# Which Side Chains Suit One Face of an Actinomycete Polynucleotide Kinase?

What does a binder meet when it settles on this target, a polynucleotide kinase from Actinomycetes? It covers a mostly greasy surface of alanines, prolines and phenylalanines, edged with acidic residues and offering exposed backbone in its loops. Every structure and every binding outcome here is computed; nothing has been measured.

The target chain: MFDVDGTLALMGDRSPYDMREVSIDTPHHPVVMAAQALAAHPEVDALLVVSGRDETARRATEAWLAFHGIPFDRLLLRRTGDRRADNIVKAEIYDSFIAPHYDVIGVVDDRRSVVKMWRSRGLVCFQVAEGDF

The 91-residue minibinder we start from: QPNETPAERRRRERRLRHALKNINILADVLVEAVAEATGEDEKEAREFLREEGKKVYKEVAEDPNYTLNNIKQRLFRAVLEKFGERIEARQ

Backbone model:
Amino acid sequence: MFDVDGTLALMGDRSPYDMREVSIDTPHHPVVMAAQALAAHPEVDALLVVSGRDETARRATEAWLAFHGIPFDRLLLRRTGDRRADNIVKAEIYDSFIAPHYDVIGVVDDRRSVVKMWRSRGLVCFQVAEGDF
Amino acid sequence: QPNETPAERRRRERRLRHALKNINILADVLVEAVAEATGEDEKEAREFLREEGKKVYKEVAEDPNYTLNNIKQRLFRAVLEKFGERIEARQ
Repeated sequence: MFDVDGTLALMGDRSPYDMREVSIDTPHHPVVMAAQALAAHPEVDALLVVSGRDETARRATEAWLAFHGIPFDRLLLRRTGDRRADNIVKAEIYDSFIAPHYDVIGVVDDRRSVVKMWRSRGLVCFQVAEGDF
Repeated sequence: QPNETPAERRRRERRLRHALKNINILADVLVEAVAEATGEDEKEAREFLREEGKKVYKEVAEDPNYTLNNIKQRLFRAVLEKFGERIEARQ
């Protein structure tokens, strides 16, 4: 599983060149490379993207993933209007839509509260940046 | 492919699934971009990119080293060749 904001993508508040802020997020190149390598691995059957973005961002997020050559099998988002903390939302997505169908071998994320939640479920989590949330 | 191991087959099939998804997503983005840039409806761009998508999928299937970035570059080039003058004329 891969997170988007702060993990695959670097959140930038300044972009003088492009028309839509979500579609112009800078790729976090080492994490993108890791996703590409893992998707090609013979023991990996699926690459899942799980994000705290809501369903209104689905098209833009899928376009961004495709534009940067990130090979994904599913994009799972929070419901529109769900204002709960990221760790709560991602836990619900995992418990309801991922755990029943997949043997998750690893998670890549950056936010401390979410990383702690992943590890509390017995998942190996690669924390790609020091997050103090 | 003849003499392909089960593991090699799974990797090839997974790679082709990712390629098809990328082709379809980028084609939809390009259809909308062409229609906006030319001021025309989406019909011609959609028909063009449907046919170009089939060609690109075949190219991916025939070349194991064909990357998702190669798919992007191939589709964008095809759009510029087909619609580039119409886009420039409006600007």

Two of its helices do the work. Helix 1 runs past the target's A39–D45 stretch, its 59–66 helix and its F72–D73 loop, while helix 3 covers F67, G69 and P71. Each candidate changes two binder residues in the current lead, which gives way only to a candidate predicted to bind better.

## R10E + R14Y

Both replacements remove a positive charge from helix 1. R10 has no steady contact with the target, but R14 hydrogen-bonds to the backbone of the target's A39 and V44 and lies against D45. What should we expect of binding? It is likely to be badly impaired relative to the starting design, which stays the lead. Y14 still touches D45 and gains a hydrogen bond to D73, but both backbone bonds from this position are gone. Neighboring R11 and R17 pick up new polar contacts, evidently without compensating. Losing positive charge beside acidic D45 probably hurts, though the pair cannot be separated.

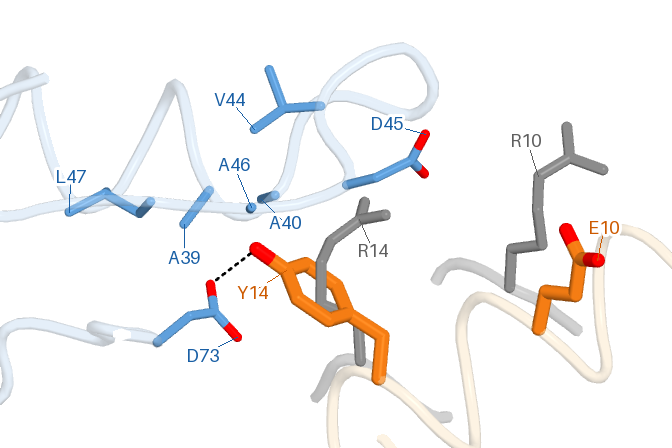
R14Y and R10E near the target's A39, V44, D45 and D73, with the old side chains gray, the new ones orange and the target's residues blue. The close-ups each come from a single predicted structure, whose polar contacts are dashed; the text follows the consensus of the predictions, so the two can differ.

## R11L + K21N

Still on helix 1, R11 lies against the target's P42, and K21 hydrogen-bonds to the backbone of F72 and D73 while resting on F72. How does binding shift if they become leucine and asparagine? The prediction shifts upward, so L11 and N21 both enter the current lead. L11 now covers A40 as well as P42, and N21 keeps only the backbone bond at F72. R17 also forms a salt bridge with D73. A greasy side chain plausibly suits the alanine and proline better than a charged one, but the gain belongs to the pair.

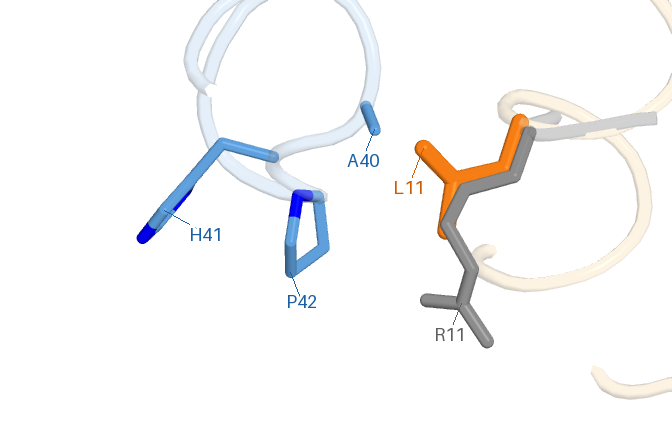
R11L beside the target's A40, H41 and P42.

## N22P + A33G

N22, in the middle of helix 1, touches the target's A66 and hydrogen-bonds to its backbone. A33, further along, only grazes M19 and R20. Could proline and glycine here cost the binder some of its grip? Yes, the modelled grip loosens greatly, and the lead is unchanged. P22 still touches A66 but has lost the hydrogen bond, and G33 has no steady contact. Proline and glycine both tend to disfavor helices, so helix 1 itself may be disturbed.

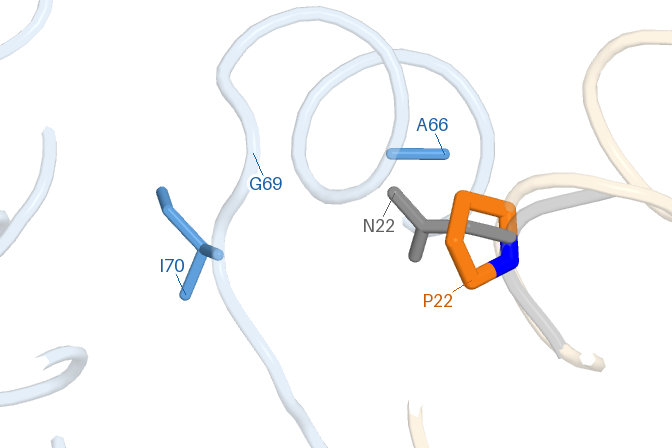
N22P near the target's A66, G69 and I70.

## I25E + E32D

I25 nestles among the target's E62, A66 and F72. E32 forms a salt bridge with R59, although it also sits near the like-charged E21 of the target. What happens if I25 becomes acidic and E32 gets shorter? Expect binding far weaker than the current lead's, which stands. The model offers no trustworthy placement for this candidate, so its new contacts cannot be read. One likely reason is that a negative charge at 25 suits neither the greasy neighbors nor acidic E62.

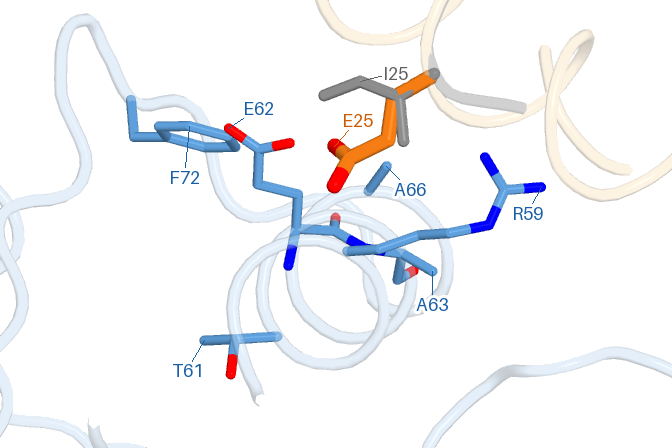
I25E, laid onto the earlier design's pose, near the target's E62, A63, A66 and F72.

## L11S + N21Y

Now back to two positions already changed. L11 covers the target's A40 and P42, and N21 hydrogen-bonds to the backbone of F72. Where does binding go with serine and tyrosine instead? It is predicted to shift downward, and the lead holds. S11 has only a faint contact with A40. Y21 gives up the F72 bond and rests on D73, while R10 gains a salt bridge with D45. Serine is small and polar, so it probably covers the greasy patch poorly, though Y21 may share the blame.

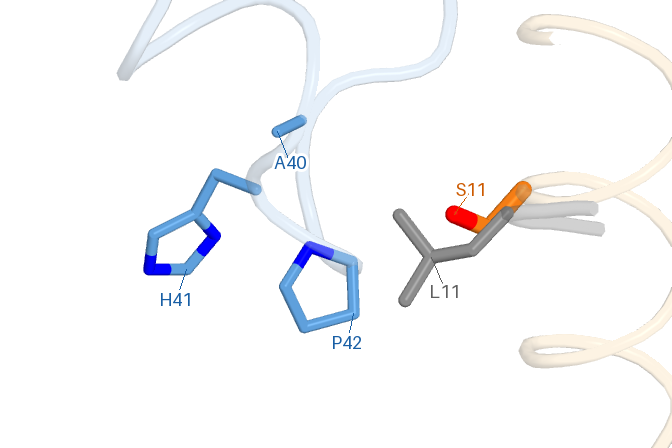
L11S beside the target's A40, H41 and P42.

## R14W + R17D

In the current lead, R14 hydrogen-bonds to the backbone of the target's A39, H41 and V44. R17 does the same at D45 and forms a salt bridge with D73. Would swapping these two arginines for tryptophan and aspartate cost grip? Yes, a great deal by the computed ranking, and the lead stays. No reliable pose emerges, so the new contacts remain unknown. D17 would place a negative charge near two acidic residues, which likely repels, but W14 may also contribute.

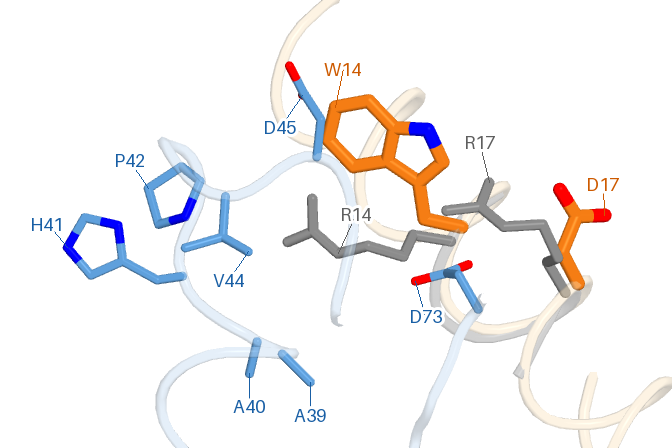
R14W and R17D, laid onto the earlier design's pose, near the target's A39, V44, D45 and D73.

## R14L + I25L

This candidate puts leucine at both positions. R14 holds the backbone of the target's A39, H41 and V44, and I25 fills the space by E62, A66 and F72. How should it compare with the current lead? It is likely to be much impaired, so nothing carries forward. Again the pose is too uncertain to read. Leucine cannot replace arginine's charge or its hydrogen bonds, which may explain much of the loss. Whether the subtler change of shape at 25 matters too, this pair cannot tell us.

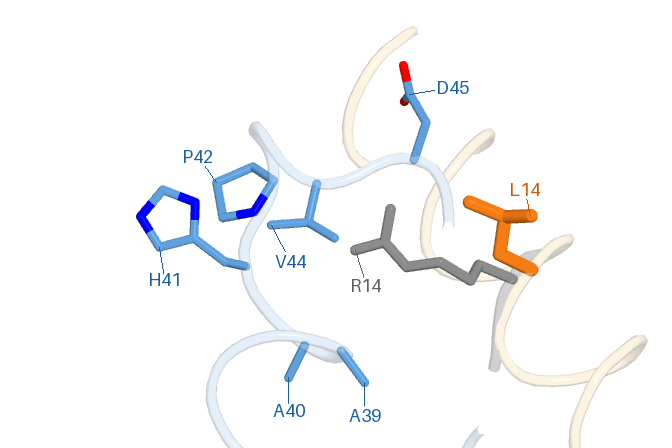
R14L, laid onto the earlier design's pose, near the target's A39, H41, V44 and D45.

## H18Y + K72R

H18, on helix 1, touches the target's P71 and hydrogen-bonds to D73. K72, on helix 3, rests on F67 and hydrogen-bonds to its backbone. What does binding do with tyrosine and arginine in their places? The predicted shift is upward, and Y18 and R72 join L11 and N21 in the current lead. Y18 reaches A39, P71, F72 and D73, keeps the D73 hydrogen bond and adds one to the backbone of L47. R72 repeats the contacts of K72. The larger aromatic ring is therefore the likelier source of the gain, though the two were not tested apart.

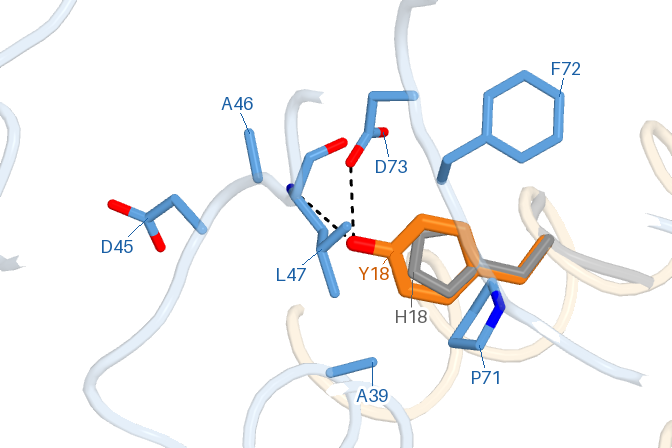
H18Y near the target's A39, L47, P71, F72 and D73.

## R10K + N69Y

Neither R10 on helix 1 nor N69 on helix 3 has a steady contact with the target. Could replacing them loosen the grip? No, the grip is expected to stay about as before, and the lead is kept. K10 forms a salt bridge with D45. Y69 touches H68 and G69, and hydrogen-bonds to Q36 and to the backbone of H68. Why do so many new contacts bring no predicted gain? The contacts alone do not say.

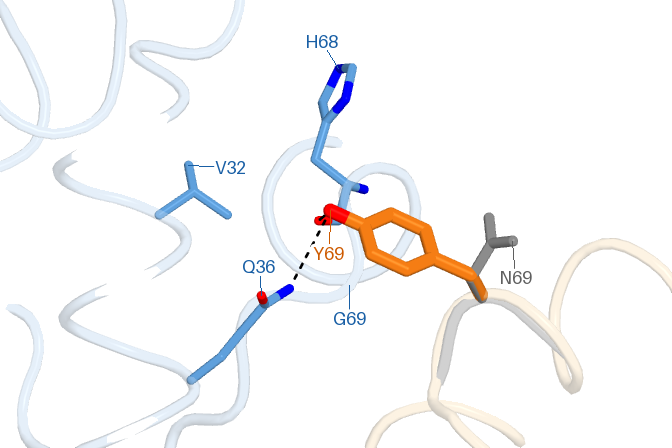
N69Y near the target's V32, Q36, H68 and G69.

## V29A + N69Y

N69Y returns, now with a trimmed V29, which rests on the target's A63 from helix 1. What is the expected outcome? Binding is likely comparable to the current lead's, which remains. A29 has only a slight contact with A63, while L26 now also reaches F67. This time Y69 touches nothing steadily, so its contacts in the previous candidate look unreliable. The shift of L26 may offset the smaller side chain at 29.

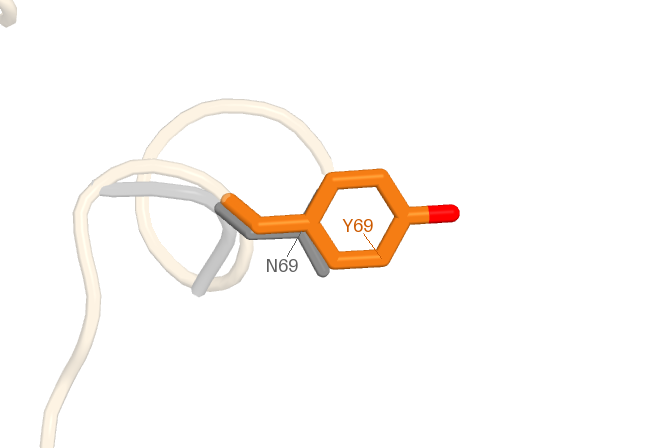
N69Y, with no target residue close enough to be drawn.

## R10K + I71V

R10 becomes lysine again, alongside I71V on helix 3. Neither original side chain has a steady contact with the target. Does binding move? No clear shift is predicted, and the lead stays put. K10 again pairs with D45, and V71 touches nothing. A salt bridge at the edge of an interface may be worth little, and valine is a mild change from isoleucine.

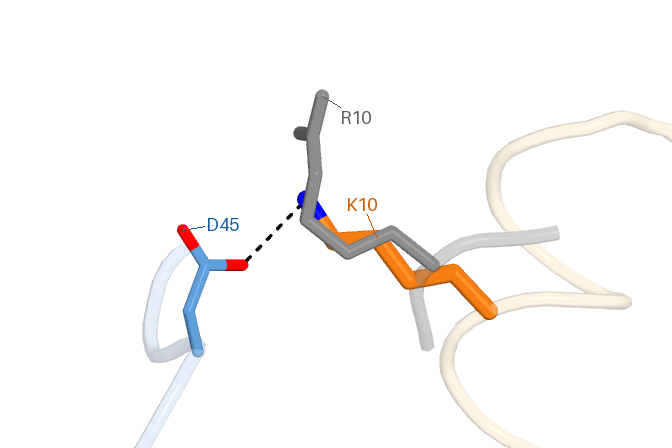
R10K near the target's D45.

## R14H + L68F

R14 hydrogen-bonds to the backbone of the target's A39, H41 and V44 and lies against D45. L68, on helix 3, covers G69 and P71. Do histidine and phenylalanine cost grip here? Yes, the modelled grip loosens, and the lead survives. H14 keeps D45 and the V44 bond but loses those at A39 and H41. F68 keeps both of its contacts, while N22 no longer rests on A66. The shorter reach of histidine is a plausible cause.

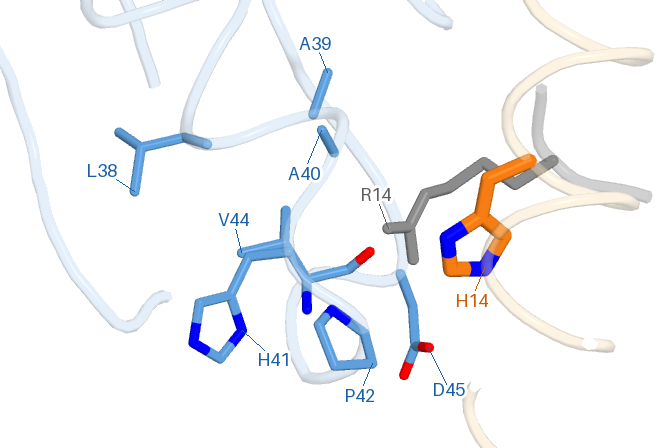
R14H near the target's A39, H41, V44 and D45.

## L11H + L26V

L11 covers the target's A40 and P42, and L26 rests on A66. How would histidine and valine fare? Binding is likely to be strongly impaired relative to the current lead, which stays. H11 gains a hydrogen bond to the backbone of A40 but loses P42. V26 moves from A66 to F67, and V29 loses A63. Both replacements give up greasy contact, and the likely cost could come from either.

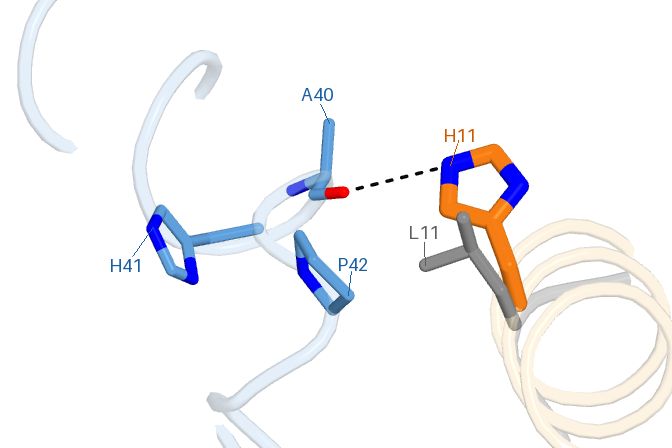
L11H beside the target's A40, H41 and P42.

## Y18W + L68F

Y18 touches the target's A39, P71, F72 and D73, with hydrogen bonds to D73 and the backbone of L47. L68 covers G69 and P71. Where does binding go with two different aromatics? No real shift is predicted, so the lead is unchanged. W18 keeps A39, P71 and the D73 bond and gains A46, but loses F72 and the L47 bond. F68 repeats the contacts of L68. R10 pairs with D45, while N22 leaves A66. Tryptophan, also large and aromatic, seems a fair substitute for tyrosine.

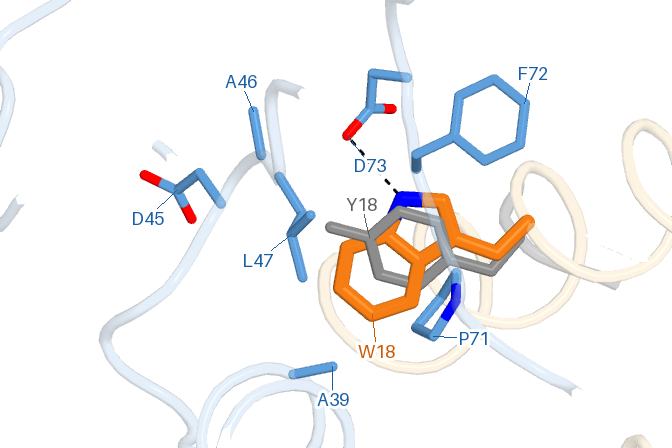
Y18W near the target's A39, A46, L47, P71 and D73.

## N22V + R72A

N22 hydrogen-bonds to the backbone of the target's A66, and R72 to that of F67; each also rests against the residue it bonds. Can the binder spare both bonds? Apparently not: the predicted grip loosens, and the lead stands. V22 still touches A66 and A72 still touches F67, but neither hydrogen bond survives. V29 also loses A63. New contacts from R14 to D45, L26 to F67 and N69 to Q36 do not make up the difference. Losing the two polar anchors is the likeliest reason.

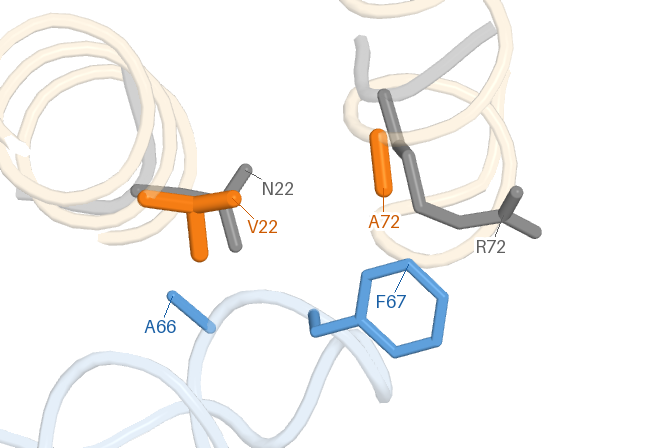
N22V and R72A near the target's A66 and F67.

## L11A + R14E

L11 covers the target's A40 and P42, while R14 holds the backbone of A39, H41 and V44 and lies against D45. What if one shrinks and the other reverses its charge? Expect binding much weaker than the current lead's, which keeps its place. The pose cannot be trusted, so no new contacts can be described. An acidic side chain near D45 is likely repelled, and alanine would cover less of the greasy patch.

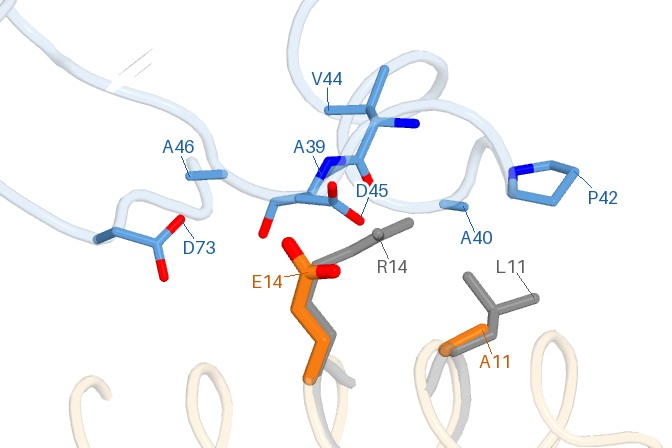
R14E and L11A, laid onto the earlier design's pose, near the target's A39, A40, P42 and D45.

## The Design That Stands

Which design is left as the overall best? It is the starting binder with R11L, H18Y, K21N and K72R, predicted to bind better than the start, with a confidently modelled interface.

The final sequence: QPNETPAERRLRERRLRYALNNINILADVLVEAVAEATGEDEKEAREFLREEGKKVYKEVAEDPNYTLNNIRQRLFRAVLEKFGERIEARQ

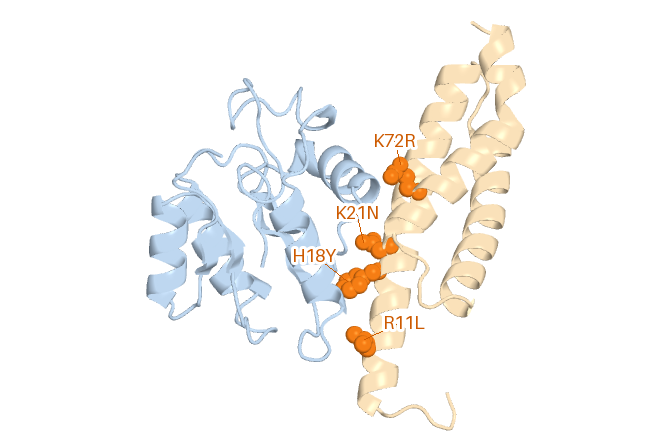
The whole final complex, with the target pale blue, the binder pale orange and the side chains that differ from the start shown as orange spheres.

## What Does This Target Want From a Binder?

The predictions favor a helix 1 that is greasy where the target is greasy and positive where it is acidic. Position 11 wants a leucine over A40 and P42; serine, histidine and alanine all appeared in weaker candidates, though never alone. Position 14 wants arginine: tyrosine, tryptophan, leucine, histidine and glutamate all came with losses, again always in pairs. R17, facing D45 and D73, probably needs its positive charge too.

Position 18 favors a large aromatic, with tyrosine and tryptophan predicted about equal. Position 25 seems to want isoleucine, with the doubt that its replacements were always paired. N22 and R72 appear useful for their backbone hydrogen bonds at A66 and F67, and lysine at 72 makes the same contacts as arginine. Positions 10, 69 and 71 look tolerant of the mild changes tried.

What is best avoided? Negative charge facing D45, D73 or E62, proline within helix 1, and small or polar side chains over the A40–P42 patch. And a new contact in a model is no promise of tighter binding, as K10 and Y69 suggest.